The target is a bacterial SCP2 sterol-binding domain-containing protein.

Target sequence: MSEVSELFDQMASRFDADEWGGTEATMEFNITGDDGGTWTAHIEDGSLRVEEGPAEEPTMSLTCSAEDFVKIANGELNGVNAFMMGKLKIDGEMSLAMKLQTLLS

Starting nanobody, numbered sequentially along the chain: QVQLQESGGGLVQAGGSLRLSCAASGNLSSIWIAGWYRQAPGKEREFVAGIDSDGDTYYADSVKGRFTISRDNAKNTVYLQMNSLKPEDTAVYYCAVYVIDPGRDGRAKKYWGQGTQVTVSS

A model of the two together, with the target as the first chain:
């Protein structure tokens, strides 16, 4: 099990229903590199569901290398800094991107 | 529609200082995140400094400790104070802002300035 897949398995334990309540989102994560893959997080009615695979109509898509994704989750790379440096590519609803850090660390 | 007006560039001796400004105008509600980027001749555009809506700041390693980004939300203006300038800081500096439109479900539009030349002589 890769570090990336483990982060997605653990995402539910980091999920805060109070912070995400009222949010409906389909967030696609395209993680590149050897340990990469595609995951989709669904948020609805204050709950989170994570599936492996792409989304048909994501509200937000994120592209990041496996190395950088792990660094962001470990606090070694700030997510906003990564975005501004071009290491984290985001398409769609940027308000969702502002909340993503809480799901990863 | 949003327009960015950069100012403050010029020629300065090594060790000197310059202050860049980027004033955003037009139909905008708020600047979510703003940043400065630079492009030297023959090189790719690179990130220099950024500031988010909470006021947290971010810097490229090459400028950390010498440059300071700040913002004035009342004026929709972003500043880059550049101290201890070196010849390798010579570049065209670009302002970029992400403006969040309340009527677009939190989506942001990115805007670029036209660039301002900074030349540091030895």
């Amino acid at each position: 099990m890769s570090e990336v897949s483990e982060l997605f398995d653990q995402m539910a334990s980091r999920f805060d229903a109070d912070e995400w309540g009222g949010t409906e989102a389909t967030m696609e994560f395209n993680i590149t590199g050897d340990d990469g893959g595609t995951w989709t997080a669904h948020i609805e009615d204050g709950s989170l569901r994570v599936e492996e695979g792409p989304a048909e109509e994501p509200t937000m898509s994120l592209t990041c290398s496996a190395e950088d994704f792990v660094k962001i989750a470990n606090g070694e790379l700030n997510g906003v800094n990564a975005f501004m440096m071009g290491k984290l590519k985001i398409d769609g609803e940027m308000s969702l991107a502002m909340k993503l850090q809480t799901l990863l660390s | 529609q949003v327009q960015l007006q950069e100012s403050g560039g010029g020629l300065v001796q090594a060790g000197g200082s310059l202050r860049l400004s980027c004033a955003a105008s037009g139909n905008l509600s708020s600047i979510w995140i703003a940043g400065w980027y630079r492009q030297a001749p023959g090189k790719e555009r690179e990130f220099v400094a950024g500031i988010d809506s909470d006021g947290d700041t971010y810097y490229a390693d090459s400028v950390k400790g010498r440059f300071t980004i700040s913002r004035d939300n009342a004026k929709n203006t972003v500043y880059l104070q550049m101290n201890s300038l070196k010849p390798e800081d010579t570049a065209v500096y670009y302002c970029a802002v992400y403006v969040i439109d309340p009527g677009r479900d939190g989506r942001a539009k990115k805007y670029w300035g036209q660039g301002t030349q900074v030349t540091v002589s030895s």

All structures and binding effects described here are computed predictions, not measurements.

## Variant 1: A34S+G50V+Y98N

In the starting binder, A34 (CDR1) and G50 (CDR2) graze target M84, while Y98 (CDR3) rests against target F83. Substituting all three is predicted to impair binding, so the starting design remains the current lead. The variant has no reliably modelled binding mode. Losing an aromatic partner for F83 or crowding M84 could each be responsible.

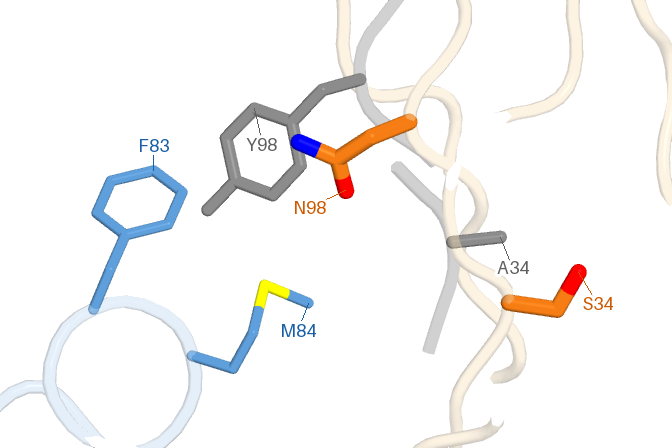
Y98N and A34S beside target F83 and M84, with old side chains gray, new ones orange and target residues blue. Each close-up shows one of several predicted models, with close polar atoms joined by dashes; a bond that most other predictions lack is treated as absent in the text.

## Variant 2: I100V

Binder I100, in CDR3, has no persistent contact with the target. Shortening it to valine leaves predicted binding about the same, and the substitution is not kept. Valine makes no lasting contact either, which probably explains the indifference.

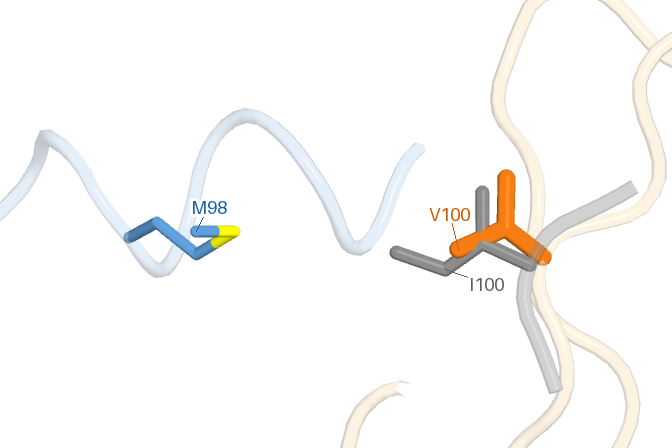
I100V near target M98.

## Variant 3: I33A+Y58A

Binder I33 (CDR1) lies against target V80 and M84, and Y58 (CDR2) covers target N78, V80 and N81. The double substitution is predicted to improve binding and becomes the current lead.

A33 only brushes its old partners, and A58 retains N81. Meanwhile, binder W32 and D52 reach target V80, and D52 forms a hydrogen bond to target N78. Removing bulk may let neighboring residues settle against the target, though neither alanine can be credited alone.

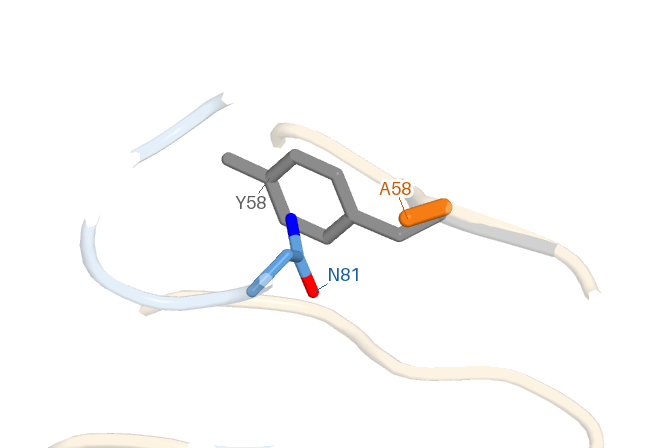
Y58A beside target N81, with the old binder laid onto the new pose.

## Variant 4: W32F

In CDR1, binder W32 sits against a hydrophobic patch of target V80, F83, M94 and M98. Phenylalanine here is predicted to improve binding greatly, and this variant takes over as the current lead. F32 touches the same residues, so the contacts alone do not explain the gain. Its smaller, wholly nonpolar ring may fit the patch more comfortably.

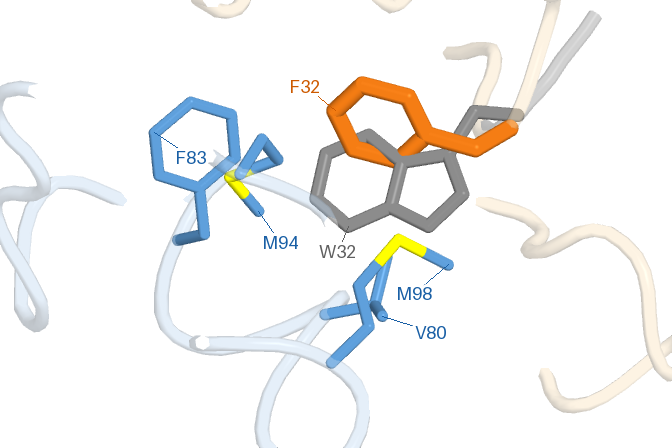
W32F among target V80, F83, M94 and M98.

## Variant 5: A34P+D56A+I100T

In the current lead, A34 grazes target M84, D56 (CDR2) hydrogen-bonds to target N78, and I100 now contacts target M94. These substitutions are predicted to impair binding severely and are dropped.

P34 and T100 keep their predecessors' partners, but A56 loses the hydrogen bond. Binder F32 also lets go of target V80, and Y98 of target M84. A new backbone hydrogen bond from binder T57 to target N81 apparently cannot compensate for the lost polar and hydrophobic contacts.

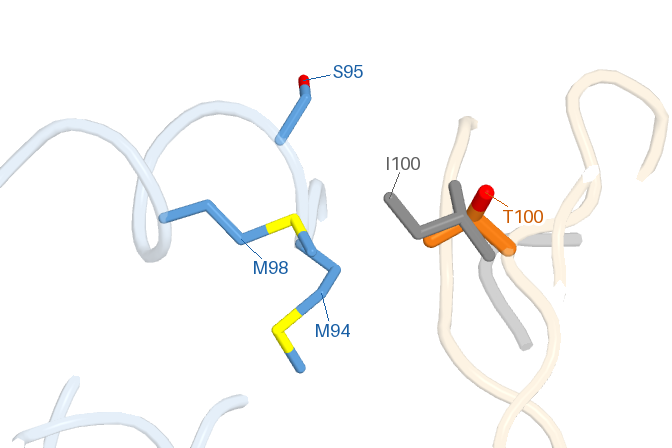
I100T near target M94, S95 and M98.

## Variant 6: D56T+Y98V

Binder D56 hydrogen-bonds to target N78, while Y98 lies across target F83 and M84. Replacing both is predicted to impair binding sharply, and the current lead stands.

T56 only skims N78 and N81. V98 keeps the tyrosine's partners and binder Y37 gains contact with M84, but binder F32 loses F83. The missing hydrogen bond and looser packing around F83 are both plausible causes.

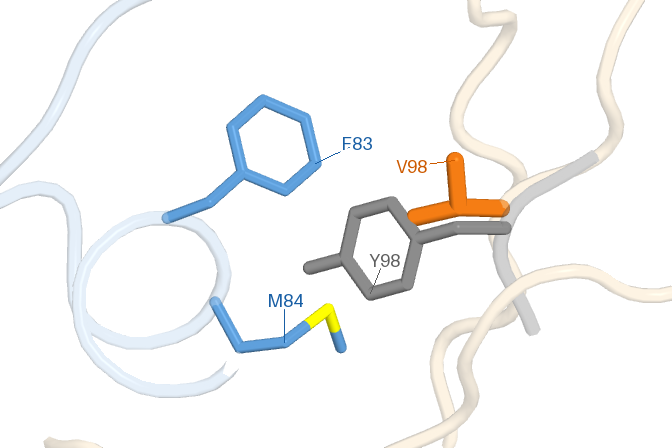
Y98V beside target F83 and M84.

## Variant 7: G35R+Y98F+D105A

Binder G35 (CDR1) is just within reach of target M84, Y98 contacts target F83 and M84, and D105 (CDR3) brushes target E93. This combination is set aside because it is predicted to impair binding heavily. No dependable complex emerges. Forcing arginine into a glycine's space beside M84 is the likeliest problem, although it is not tested separately.

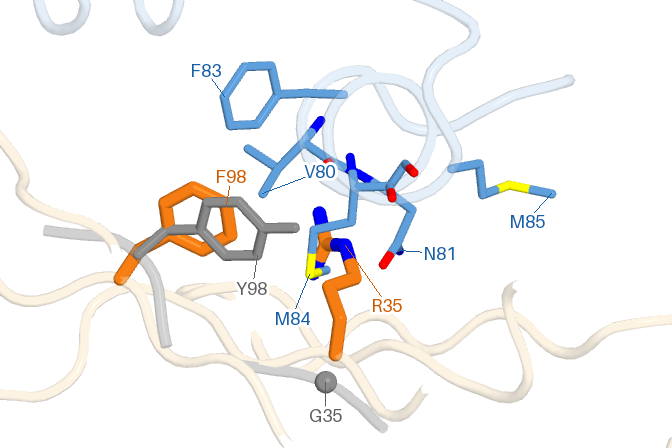
Y98F and G35R near target V80, N81, F83, M84 and M85, with the variant laid onto the earlier design's pose.

## Variant 8: G50K

Binder G50 makes slight contact with target N81 and M84. Lysine alone is predicted to impair binding drastically and is not adopted. The placement of the binder becomes uncertain, suggesting that this spot has no room for a long, charged side chain.

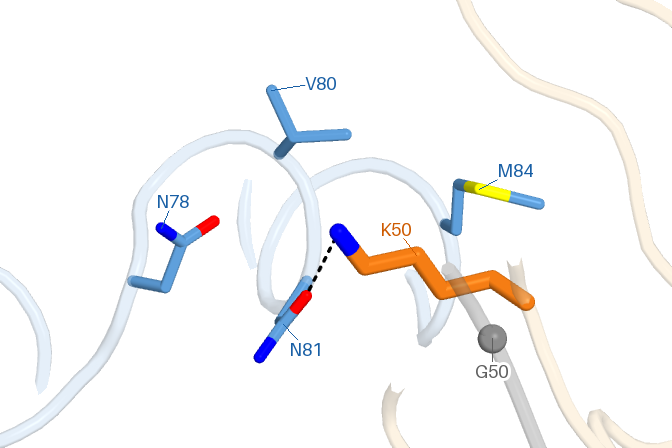
G50K near target N78, V80, N81 and M84.

## Variant 9: D52H+R107N

Binder D52 (CDR2) hydrogen-bonds to target N78 and touches V80. R107 (CDR3) forms a salt bridge with target D91 and rests on G92. Together, the substitutions are predicted to impair binding greatly, so neither is kept.

H52 still touches N78 and V80 without the hydrogen bond, while neutral N107 loses the salt bridge and merely grazes target E93 and S95. Binder F32 loses F83, and both F32 and I100 lose M94. The polar links may help hold the hydrophobic center in place.

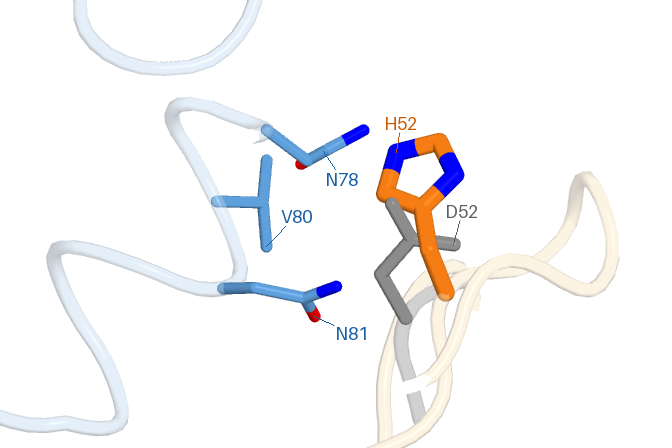
D52H beside target N78, V80 and N81.

## Variant 10: I51E+D52K+D56L

In binder CDR2, I51 skims target N81 and M84, while D52 and D56 both hydrogen-bond to target N78. The variant is predicted to impair binding and does not replace the current lead. E51 grazes only M84, K52 touches V80, and L56 rests against N78. Both hydrogen bonds are gone, probably because nonpolar contact is a poor replacement for a carboxylate accepting a bond from the asparagine amide.

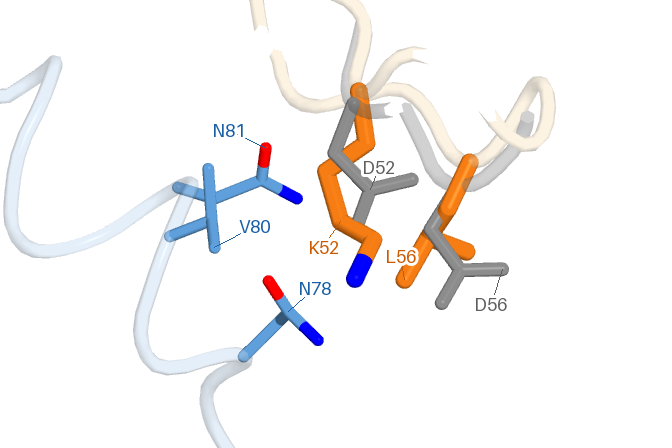
D52K and D56L near target N78, V80 and N81.

## Variant 11: I100L+D105R+G106N

In binder CDR3, I100 contacts target M94, D105 brushes target E93, and G106 forms a backbone-to-backbone hydrogen bond with M94. Changing all three is predicted to improve binding, making this the current lead.

L100 reaches target M98 as well as M94. R105 lies along E93 and forms a salt bridge where like charges previously met. N106 preserves the backbone bond and adds contact with target S95. Any of these could contribute to the gain.

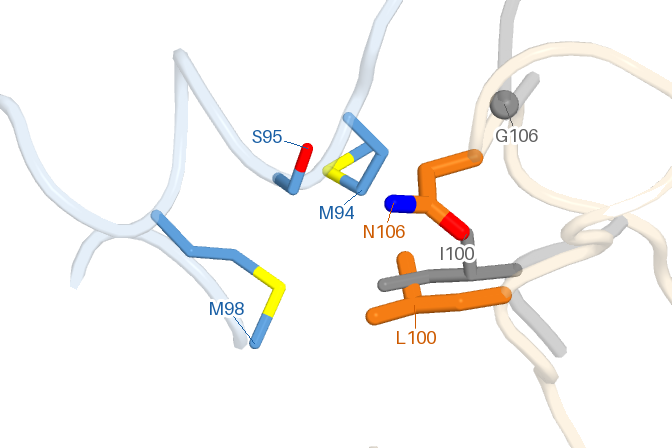
G106N and I100L beside target M94, S95 and M98.

## Variant 12: L28I+I31V+K110D

Binder L28 and I31 (CDR1) and K110 (CDR3) make no sustained contact with the target. Predicted binding is essentially unchanged by the substitutions, which are not carried forward. The new residues also stay off the interface, and binder N106 loses its contact with target S95 at no evident cost.

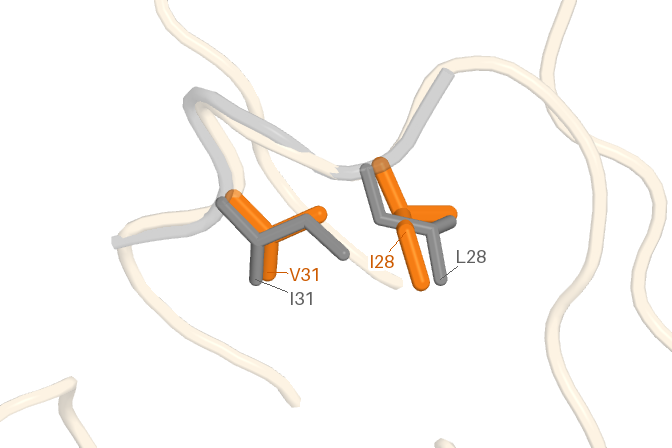
L28I and I31V, with no target residue close enough to be drawn.

## Variant 13: G50R

Binder G50 still sits lightly against target N81 and M84. Arginine is predicted to impair binding severely, leaving the current lead in place. As with lysine, no trustworthy binding mode is found, which again points to too much bulk or charge in a tight space.

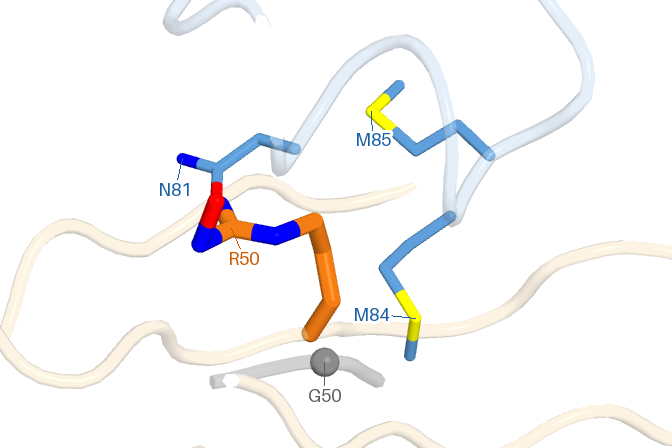
G50R near target N81, M84 and M85.

## Variant 14: G35T+I51L+Y98I

Binder G35 and I51 both graze target M84, with I51 also near N81, and Y98 covers target F83 and M84. This set is predicted to impair binding greatly and is discarded.

The binder shifts on the target. I98 keeps its partners, L51 loses contact, T35 and A33 meet target V80, and Y37 hydrogen-bonds to target N81. However, binder F32 loses V80 and F83, and A33 loses M84. Added bulk at 35 or the missing ring at 98 may displace F32.

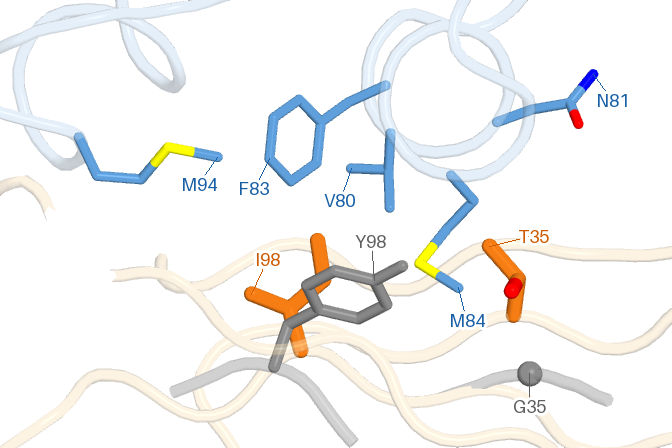
Y98I and G35T near target V80, N81, F83, M84 and M94.

## Variant 15: I31V+K110D

Binder I31 and K110 both lie off the interface. Without L28I, this pair again leaves predicted binding about the same and is not retained. Neither new residue engages the target, so even the charge reversal seems to matter little.

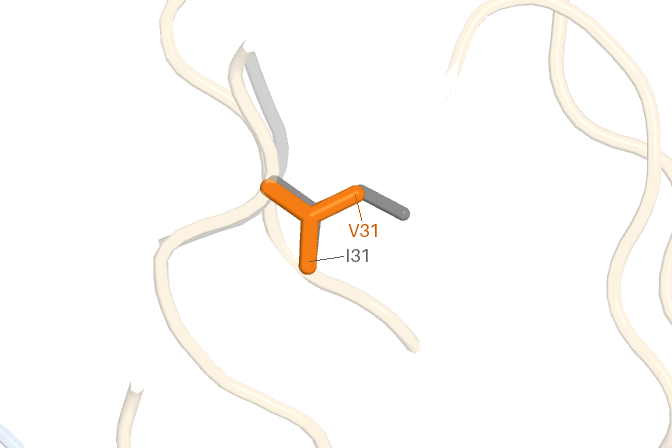
I31V, with no target residue near enough to be drawn.

## Variant 16: L100V

Binder L100 lies against target M94 and M98. Valine is predicted to impair binding, so leucine stays. V100 hardly reaches either methionine, and binder R105 loses its packing against target E93. Valine was neutral in variant 2, when position 100 had no steady partner; length seems to matter once this residue is engaged.

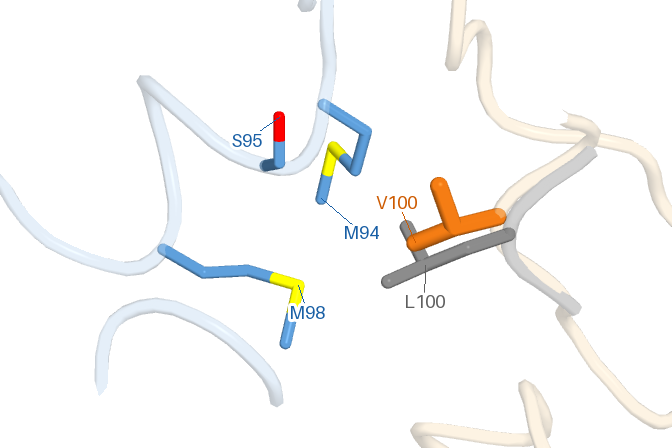
L100V beside target M94, S95 and M98.

## Variant 17: G50P

Binder G50 offers only glancing contact with target N81 and M84. Proline is predicted to impair binding and is not kept. P50 nestles against target N81, M84 and M85, but binder F47 loses M84. Even a compact ring appears to compete with existing packing, so added contact need not help.

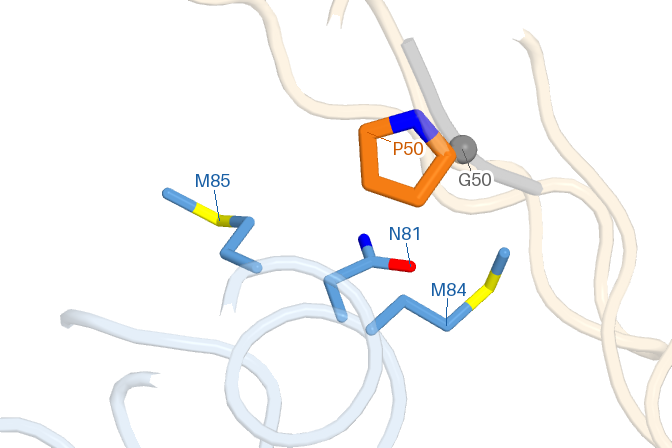
G50P beside target N81, M84 and M85.

## The final design

The best design is variant 11, carrying W32F+I33A+Y58A+I100L+D105R+G106N. Relative to the starting nanobody, it is predicted to improve binding greatly, and its interface is modelled with confidence.

Final sequence: QVQLQESGGGLVQAGGSLRLSCAASGNLSSIFAAGWYRQAPGKEREFVAGIDSDGDTAYADSVKGRFTISRDNAKNTVYLQMNSLKPEDTAVYYCAVYVLDPGRRNRAKKYWGQGTQVTVSS

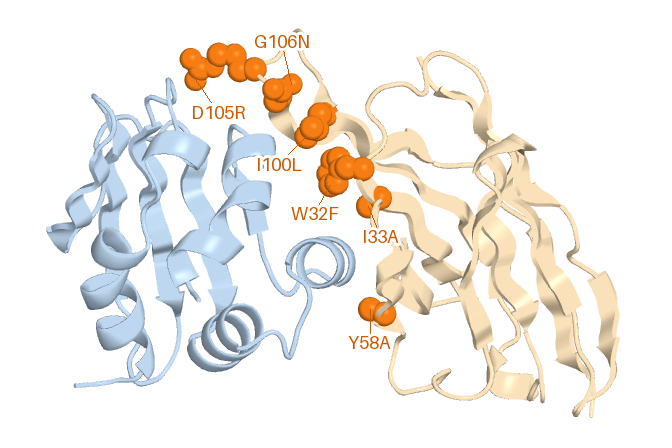
The final complex, with the target pale blue, the binder pale orange and side chains that differ from the start as orange spheres.

## What this target wants

The predictions favor well-fitted hydrophobic side chains against the target's helical residues V80, F83, M84, M85, M94 and M98. On the binder, this means phenylalanine over tryptophan at 32 and leucine over valine at 100, supported by F47, Y98 and A108. Framework Y37 adds a hydrogen bond to the target M84 backbone. Every variant replacing Y98 fares worse, though always alongside other substitutions.

Around this center, the predictions favor complementary polar groups: binder D52 and D56 for target N78, R105 for target E93, and R107 for target D91. Binder position 106 contributes a backbone bond to target M94. These preferences come from combined substitutions, so their individual weights are uncertain.

Small residues are favored where the binder approaches target V80, N81 and M84: alanines at 33 and 58 as a pair, glycine at 50, and probably glycine at 35. Avoid filling those glycine sites, especially with long charged side chains, or removing the hydrogen bonds to target N78. The substitutions tried at binder positions 28, 31 and 110 make little predicted difference.